# Side-chain replacements in a nanobody against a Paludibacterium DUF3757 protein

The surface covered by the nanobody consisted of strands and neighbouring loops of a DUF3757 domain-containing protein from Paludibacterium sp., with several aromatic side chains exposed. All structures and effects on binding described here were computed, not measured in a laboratory.

Target sequence: MVKVKIAWLTASLLTVMTPAWAGSSAHCPAIRDIKVRGMLYSARVDGGGKWLGIADAGSRGRVKTFDRAIIYPTEQPTGKAGDTRRLEDMPARFGKCSYNLEHGSVDLRFKPATQPVVFVSPRATASWQKETGAFDFRYFQCRQADPTACLFVYTD

Starting nanobody: EVQLVESGGGLVQPGGSLRLSCAASDYIPSFDGTGWYRQAPGKGREFVAAIYRSGKLNYADSVKGRFTISRDNSKNTVYLQMNSLRAEDTAVYYCAASYSKPSSKLYWGQGTQVTVSS

Here is the predicted structure of the unmutated complex.
């Protein structure tokens, strides 16, 4: 009997031999975990550090819904013959977790306790989609109703 | 609201050159990116070239090696030098700008016509 199963084995063990060098995991904070002080919105990062954002002028109030998360690759593979690199293989930086407020919106930035520059990659790939933005820049977007489904890995 | 104004379009023979200019009502280095799109009759707008705040450049494959984007901060202007023009380059060329990374809205100019006569 192999774990065709689902992953119940991993749930019951918790001490499974996950690669310790794979970096740390994080996700966009759940709405209930976001603290509001005036225009300042914050949440803890599991493992240390914080999520932090300042609402723009005219934006205020309680957090209502999660909008999306964004990860920015630092390079853009050309897709030409000879360039076999995939977008997900590029070093990337975390962009933001965006939330709708009672009025307007706020973007939370990822500030782990480690170095100020941290590289990330999407995790739980079903939650992340490749998108093309301004000037044909390609990036990852996570548009889930539950912000904690927007999982990513970061290196210290 | 920011305004972008293109100039420099016109009629040119195949193999010729044109230089487009884009002036902005806001200081251009305040944008995260400024660039050019074009739209041929009956087609959607397509990306042509961009210059980011950092000075990095990006070109569509169809124009790479023939077109050069540049920025002159003292004149608050972005340029598109178009060389070796072909009939397929005929389009309305639009200046575009974005204040932030790709999930942001683009601001558009009114467009300038470029016609490469065969």
């Amino acid at each position: 009997m192999v774990k065709v199963k689902i992953a119940w084995l991993t749930a019951s063990l918790l001490t499974v031999m996950t690669p310790a060098w794979a970096g740390s995991s994080a996700h966009c904070p759940a709405i209930r975990d976001i603290k509001v002080r005036g225009m300042l919105y914050s949440a803890r990062v599991d493992g240390g550090g914080k999520w932090l954002g300042i609402a723009d002028a005219g934006s205020r109030g309680r957090v209502k819904t999660f909008d999306r998360a964004i990860i920015y690759p630092t390079e853009q593979p050309t897709g030409k013959a000879g360039d076999t690199r995939r977008l997900e293989d590029m070093p990337a930086r975390f962009g933001k977790c965006s939330y709708n407020l009672e009025h307007g919106s706020v973007d939370l930035r990822f500030k782990p306790a480690t170095q100020p520059v941290v590289f990330v990659s999407p995790r739980a790939t079903a939650s992340w989609q490749k998108e093309t933005g301004a000037f044909d820049f390609r990036y990852f977007q996570c548009r889930q109703a539950d912000p904690t489904a927007c999982l990513f890995v970061y290196t210290d | 609201e920011v305004q972008l104004v293109e100039s420099g379009g016109g009629l040119v023979q195949p193999g010729g050159s044109l230089r487009l200019s884009c002036a902005a009502s806001d200081y251009i280095p305040s944008f995260d990116g400024t660039g050019w799109y074009r739209q041929a009759p009956g087609k959607g707008r397509e990306f042509v070239a961009a210059i980011y705040r950092s000075g990095k450049l990006n070109y569509a494959d169809s124009v790479k090696g023939r077109f050069t984007i540049s920025r002159d901060n003292s004149k608050n202007t972005v340029y598109l030098q178009m060389n070796s023009l072909r009939a397929e380059d005929t389009a309305v060329y639009y200046c575009a700008a974005s204040y932030s990374k790709p999930s942001s809205k683009l601001y558009w100019g009114q467009g300038t016509q470029v016609t490469v006569s065969s």

Both chains were numbered sequentially, without an antibody numbering scheme. In the starting model, binder Tyr37, Phe47, Ala50, Tyr52, Ala96 and Leu106 surrounded target Phe135, while the binder's CDR3 loop reached target Tyr72 and Tyr139. Each design was made from, and compared with, the best one so far, called the baseline.

## Leu106Asp

Binder Leu106, in CDR3, lay against target Ala134 and Phe135. With aspartate there, predicted binding fell sharply. The model found no reliable arrangement of the complex, probably because a charge is costly to bury beside nonpolar residues.

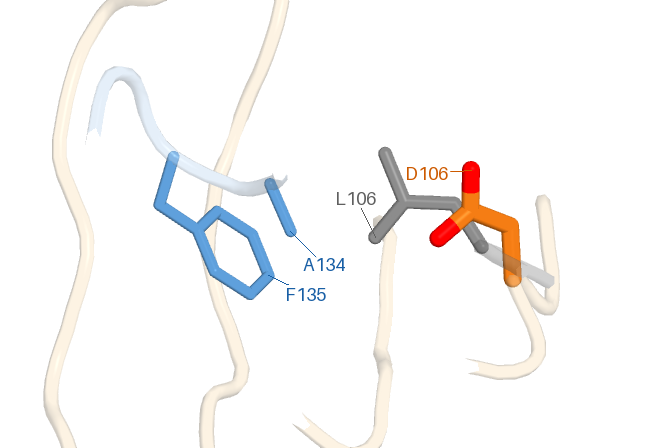
Leu106Asp near target Ala134 and Phe135, with the old side chain gray, the new one orange and target residues blue. Here and below, any dashes link polar atoms that lie close in one sampled model; the text goes by what most predictions agree on, which may be fewer bonds.

## Ala96Met + Leu106Ile

In CDR3, Ala96 contacted target Phe135, and Leu106 contacted both Ala134 and Phe135. This variant was predicted to be a far worse binder than the baseline and could not be placed with confidence. Methionine may have crowded the ring, although the pair did not isolate that effect.

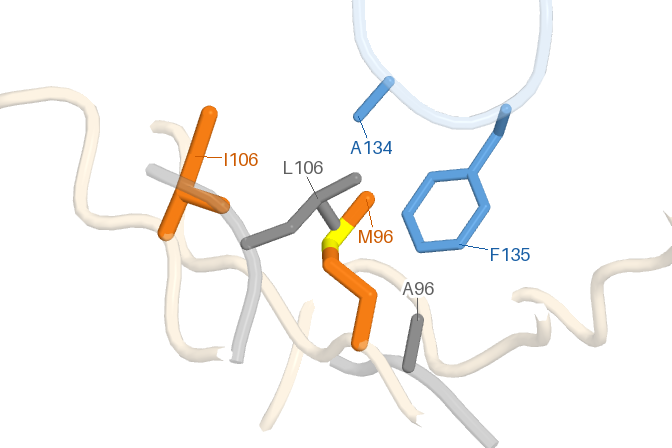
Ala96Met + Leu106Ile beside target Ala134 and Phe135.

## Ala50Asp

Ala50, in CDR2, rested against target Phe135. When aspartate was introduced, the modelled complex was much weaker, and its geometry was uncertain. A larger, charged group probably fitted poorly against the phenyl ring.

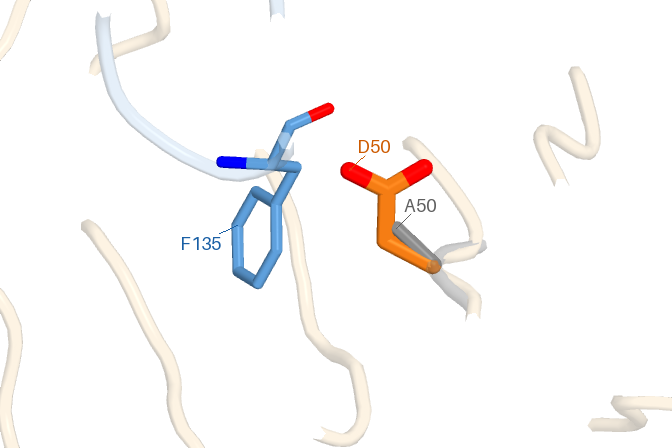
Ala50Asp next to target Phe135.

## Pro102Leu

Pro102, in CDR3, touched target Tyr72 and Tyr139. For leucine, the model expected binding to rise, and this design became the baseline.

Leu102 kept both contacts, added target Ile70 and Phe137, and made a backbone hydrogen bond to Tyr139. Binder Lys101 and Ser103 each gained a main-chain hydrogen bond with target Ala134. Binder Asp61 lost its salt bridge to target Lys80, and Leu106 lost contact with Ala134. Removing proline's constraint probably let the loop settle against the target while the longer side chain covered more of it.

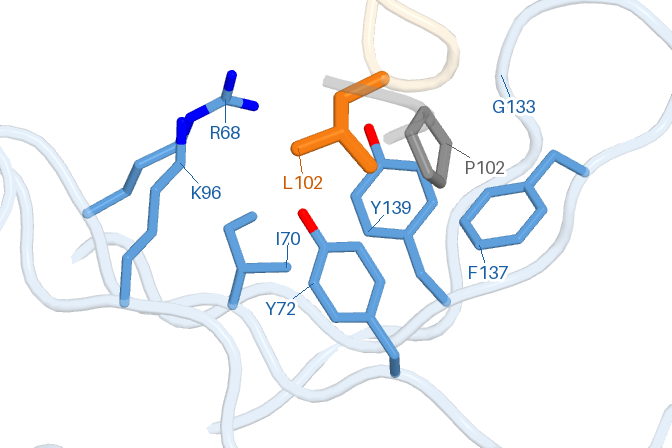
Pro102Leu among target Ile70, Tyr72, Phe137 and Tyr139.

## Leu106Met

Leu106 now leaned only on target Phe135. With methionine in its place, predicted binding stayed about flat, and leucine was retained. Met106 reached both Ala134 and Phe135, suggesting that another nonpolar residue of similar size could serve equally well.

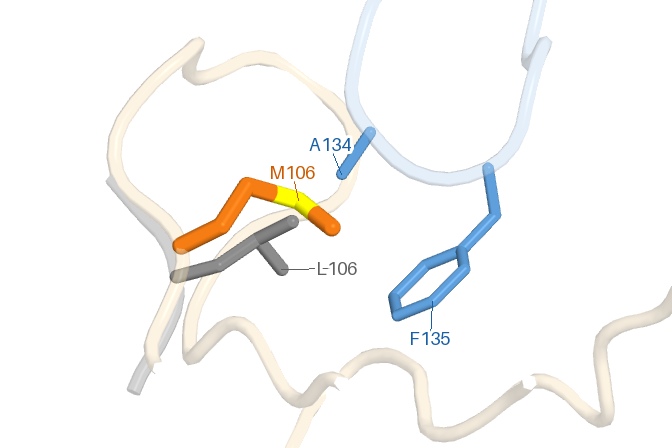
Leu106Met beside target Ala134 and Phe135.

## Thr34Ile + Ser98Asp

Thr34, in CDR1, grazed target Phe135, while Ser98, in CDR3, grazed Ala134 and Phe135. The variant was computed to bind far worse than the baseline, and no dependable complex emerged. A charge near the ring or altered packing within the binder could have been responsible.

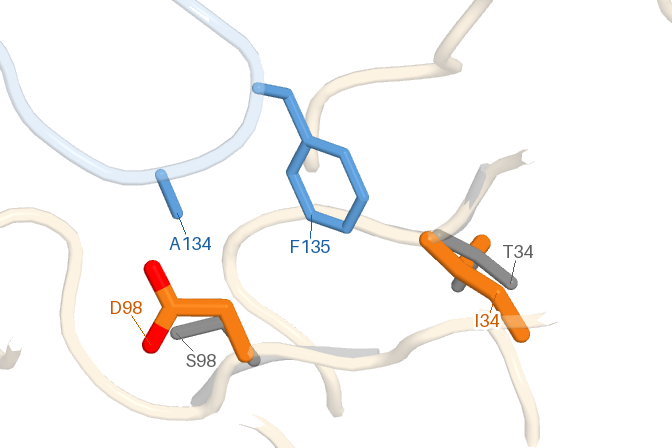
Thr34Ile + Ser98Asp near target Ala134 and Phe135.

## Tyr52Phe + Ser100Asp

Tyr52, in CDR2, contacted target Phe135 and Phe137 and hydrogen-bonded to the Phe135 backbone. Ser100, in CDR3, only brushed target Ala134. With both replacements, the predicted complex was tighter, and both entered the baseline.

Phe52 kept the aromatic contacts without the hydrogen bond, and Asp100 lay marginally against target Arg68 and Ala134. A less polar ring or an acid near arginine may have helped, but neither replacement was tested alone.

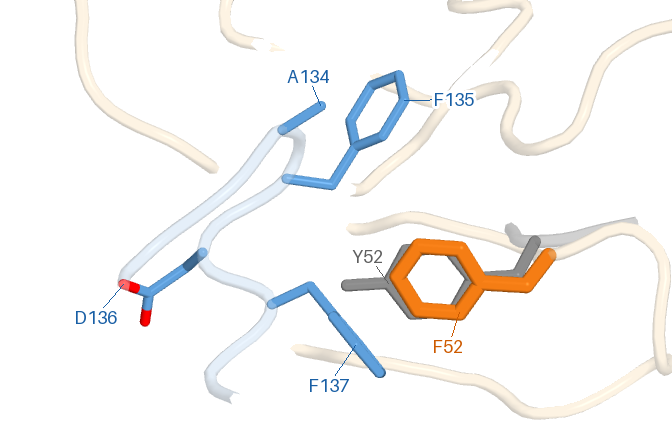
Tyr52Phe with target Ala134, Phe135, Asp136 and Phe137.

## Gly35Asn + Ala50Ser

Gly35, in CDR1, lightly touched target Phe135, and Ala50 sat against the same ring. For this pair, the model expected binding to fall steeply and gave no trustworthy placement. Both replacements added size and polarity around the ring, and either may have disturbed its fit.

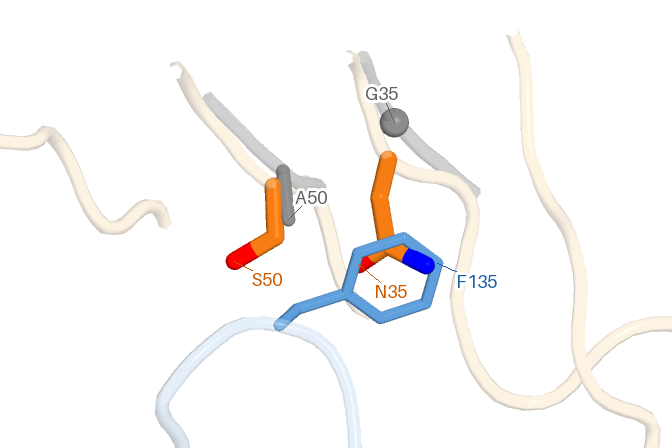
Gly35Asn + Ala50Ser around target Phe135.

## Lys101Trp

Lys101, in CDR3, lay on target Phe137 and shared a main-chain hydrogen bond with Ala134. With tryptophan, predicted binding went down.

Trp101 kept those interactions and added target Tyr72 and Tyr139, but binder Leu102 lost Tyr72 and Phe137. Binder Ser98 also gained contact with target Phe135 as Ala96 lost it. The indole apparently competed with its neighbour for the same surface.

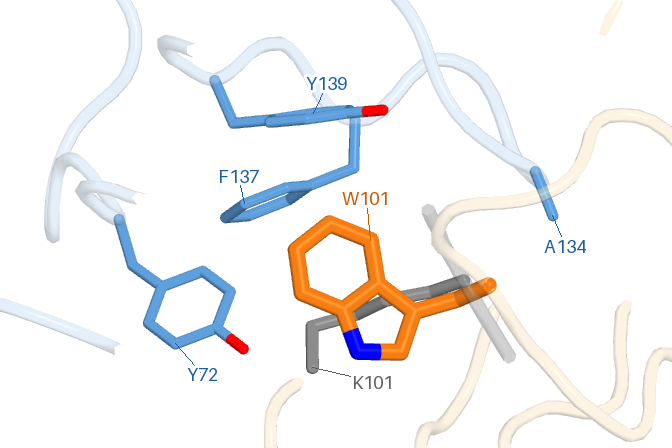
Lys101Trp among target Tyr72, Ala134, Phe137 and Tyr139.

## Asp100Ile + Leu102Gln

Asp100 skimmed target Arg68 and Ala134, while Leu102 covered Ile70, Tyr72, Phe137 and Tyr139. This variant was predicted to be a much poorer binder than the baseline.

Ile100 made no consistent contact. Gln102 lost target Phe137 but hydrogen-bonded to Tyr72, which binder Lys101 now also touched. Removing the acid near Arg68 may have mattered, though these modest contact changes did not explain so large a drop.

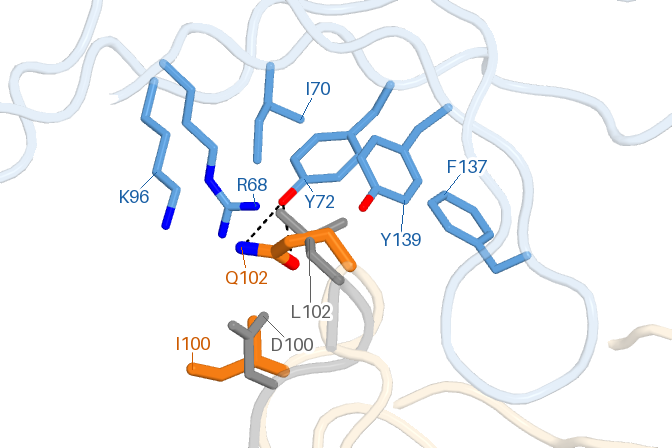
Asp100Ile + Leu102Gln near target Arg68, Ile70, Tyr72, Phe137 and Tyr139.

## Thr34Gln

Thr34 made only glancing contact with target Phe135. When glutamine was introduced, the modelled complex was about as tight as before, and threonine stayed. Gln34 was equally peripheral, so this side chain probably contributed little directly.

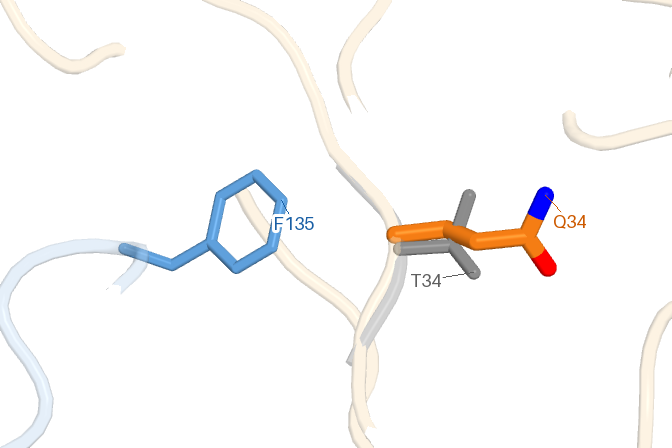
Thr34Gln near target Phe135.

## Leu102Asp

Leu102 spanned target Ile70, Tyr72, Phe137 and Tyr139. For aspartate, the model expected binding to hold, and the baseline was unchanged.

Asp102 lost Phe137 but formed salt bridges with target Arg68 and Lys96 and a hydrogen bond to Tyr72. Binder Lys101 also gained Tyr72. Charge pairing at the edge of this patch probably offset the lost nonpolar contact. Since a polar residue was tolerated here, Asp100Ile became the likelier cause of the drop seen with Asp100Ile + Leu102Gln.

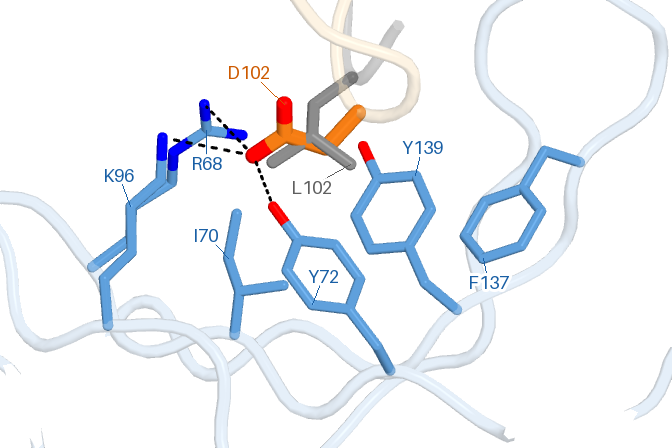
Leu102Asp with target Arg68, Ile70, Tyr72, Lys96, Phe137 and Tyr139.

## Phe52Ser

Phe52 lay against target Phe135 and Phe137. With serine, predicted binding decreased. Ser52 had no lasting contact with the target, presumably because it was too short to reach the two rings.

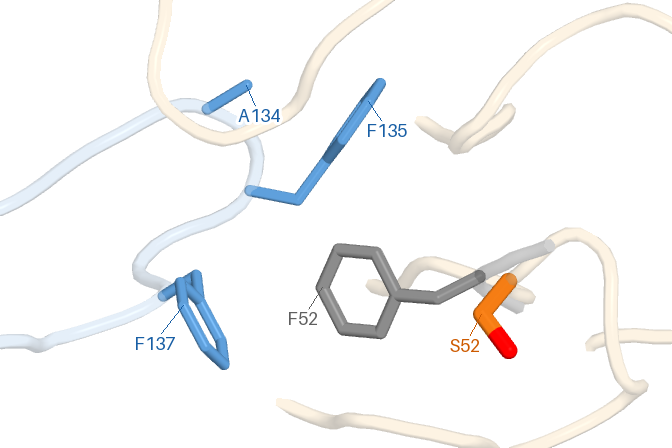
Phe52Ser near target Ala134, Phe135 and Phe137.

## Leu106Ile

Leu106 contacted target Phe135. The isoleucine variant was predicted to bind about as well as the baseline and was not adopted. Ile106 touched Ala134 instead, apparently an even trade. This tolerance implicated Ala96Met in the earlier pair, although that had been built on a different baseline.

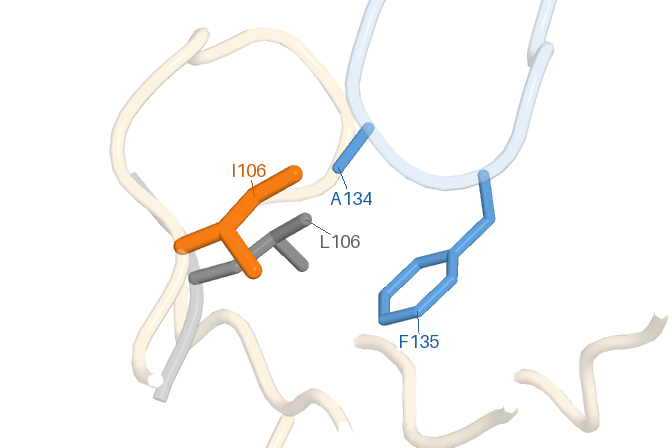
Leu106Ile beside target Ala134 and Phe135.

## Lys101Val + Leu102Asp

Lys101 touched target Phe137 and bonded to the Ala134 backbone, while Leu102 covered Ile70, Tyr72, Phe137 and Tyr139. With both replaced, the computed complex was little different in strength, and neither replacement was kept.

Val101 preserved the main-chain bond and contacted Ala134 and Phe137. Asp102 again paired with target Arg68 and Lys96, while binder Ser103 lost its bond to Ala134. The outcome matched Leu102Asp alone, suggesting that the charge of Lys101 was dispensable.

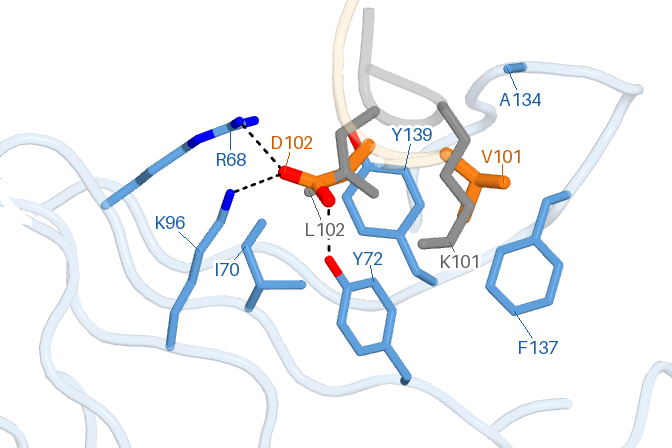
Lys101Val + Leu102Asp with target Arg68, Tyr72, Lys96, Ala134 and Phe137.

## Gly33Phe + Thr34Phe

Gly33 and Thr34, both in CDR1, lay at the fringe of target Phe135. For two phenylalanines, the model expected a large fall in binding and settled on no credible complex. The added bulk may have obstructed the pocket or distorted the loop.

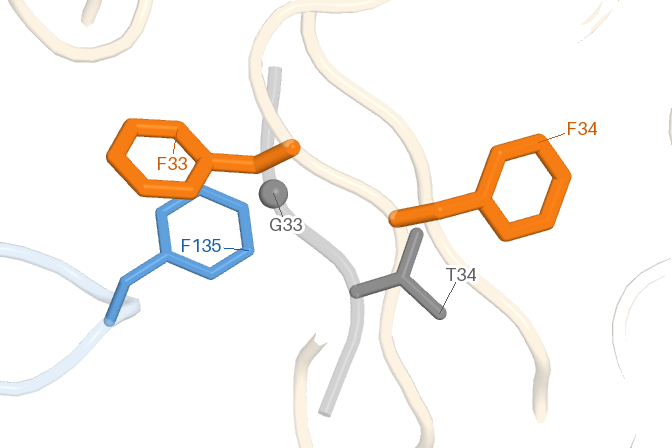
Gly33Phe + Thr34Phe near target Phe135.

## Leu102Phe

Leu102 rested on target Ile70, Tyr72, Phe137 and Tyr139, with a backbone hydrogen bond to Tyr139. With phenylalanine, predicted binding went up, and this design became the baseline.

Phe102 kept all these interactions and added a backbone hydrogen bond to target Arg68, while binder Asp100 formed a salt bridge with that arginine. The ring probably filled the aromatic patch better and may have positioned the loop for these polar contacts.

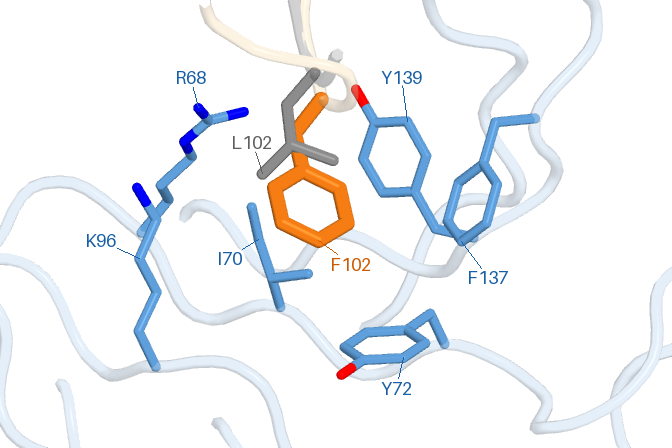
Leu102Phe among target Arg68, Ile70, Tyr72, Phe137 and Tyr139.

## The final design and the target's preferences

The best design carried Tyr52Phe + Ser100Asp + Pro102Phe. It was predicted to bind far better than the starting nanobody, although confidence in its interface was only moderate.

Final nanobody: EVQLVESGGGLVQPGGSLRLSCAASDYIPSFDGTGWYRQAPGKGREFVAAIFRSGKLNYADSVKGRFTISRDNSKNTVYLQMNSLRAEDTAVYYCAASYDKFSSKLYWGQGTQVTVSS

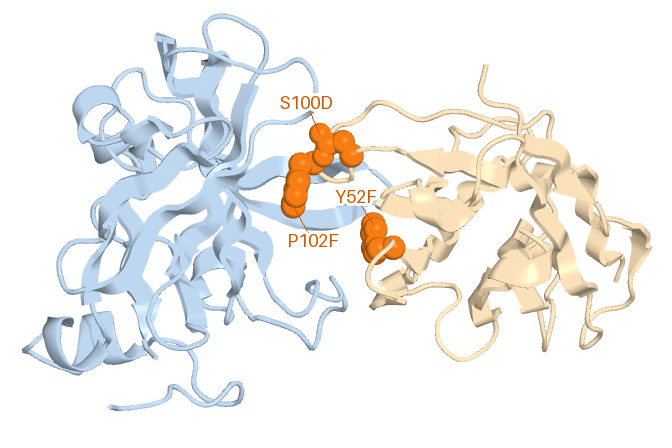
The final complex, with the target pale blue, the binder pale orange and side chains that differ from the start as orange spheres.

The predictions favored a snug, largely nonpolar pocket around target Phe135. This meant small residues at binder positions 50 and 96, an aromatic ring at 52, and leucine, methionine or isoleucine at 106. Binder Tyr37 and Asn58 hydrogen-bonded to the Phe135 backbone and Phe47 lined the pocket, but these three were never varied.

On the patch formed by target Ile70, Tyr72, Phe137 and Tyr139, the predictions favored phenylalanine at binder position 102. Aspartate there matched leucine, apparently by reaching the bordering positive charges. An acid at 100 appeared to suit target Arg68, though it was never tested alone, and the main chain at 101 and 103 bonded to target Ala134.

The predictions disfavored aspartate at binder positions 50 and 106, serine at 52 and tryptophan at 101. They also disfavored every paired replacement that added bulk or polarity around target Phe135, even where the original residues had scarcely touched it.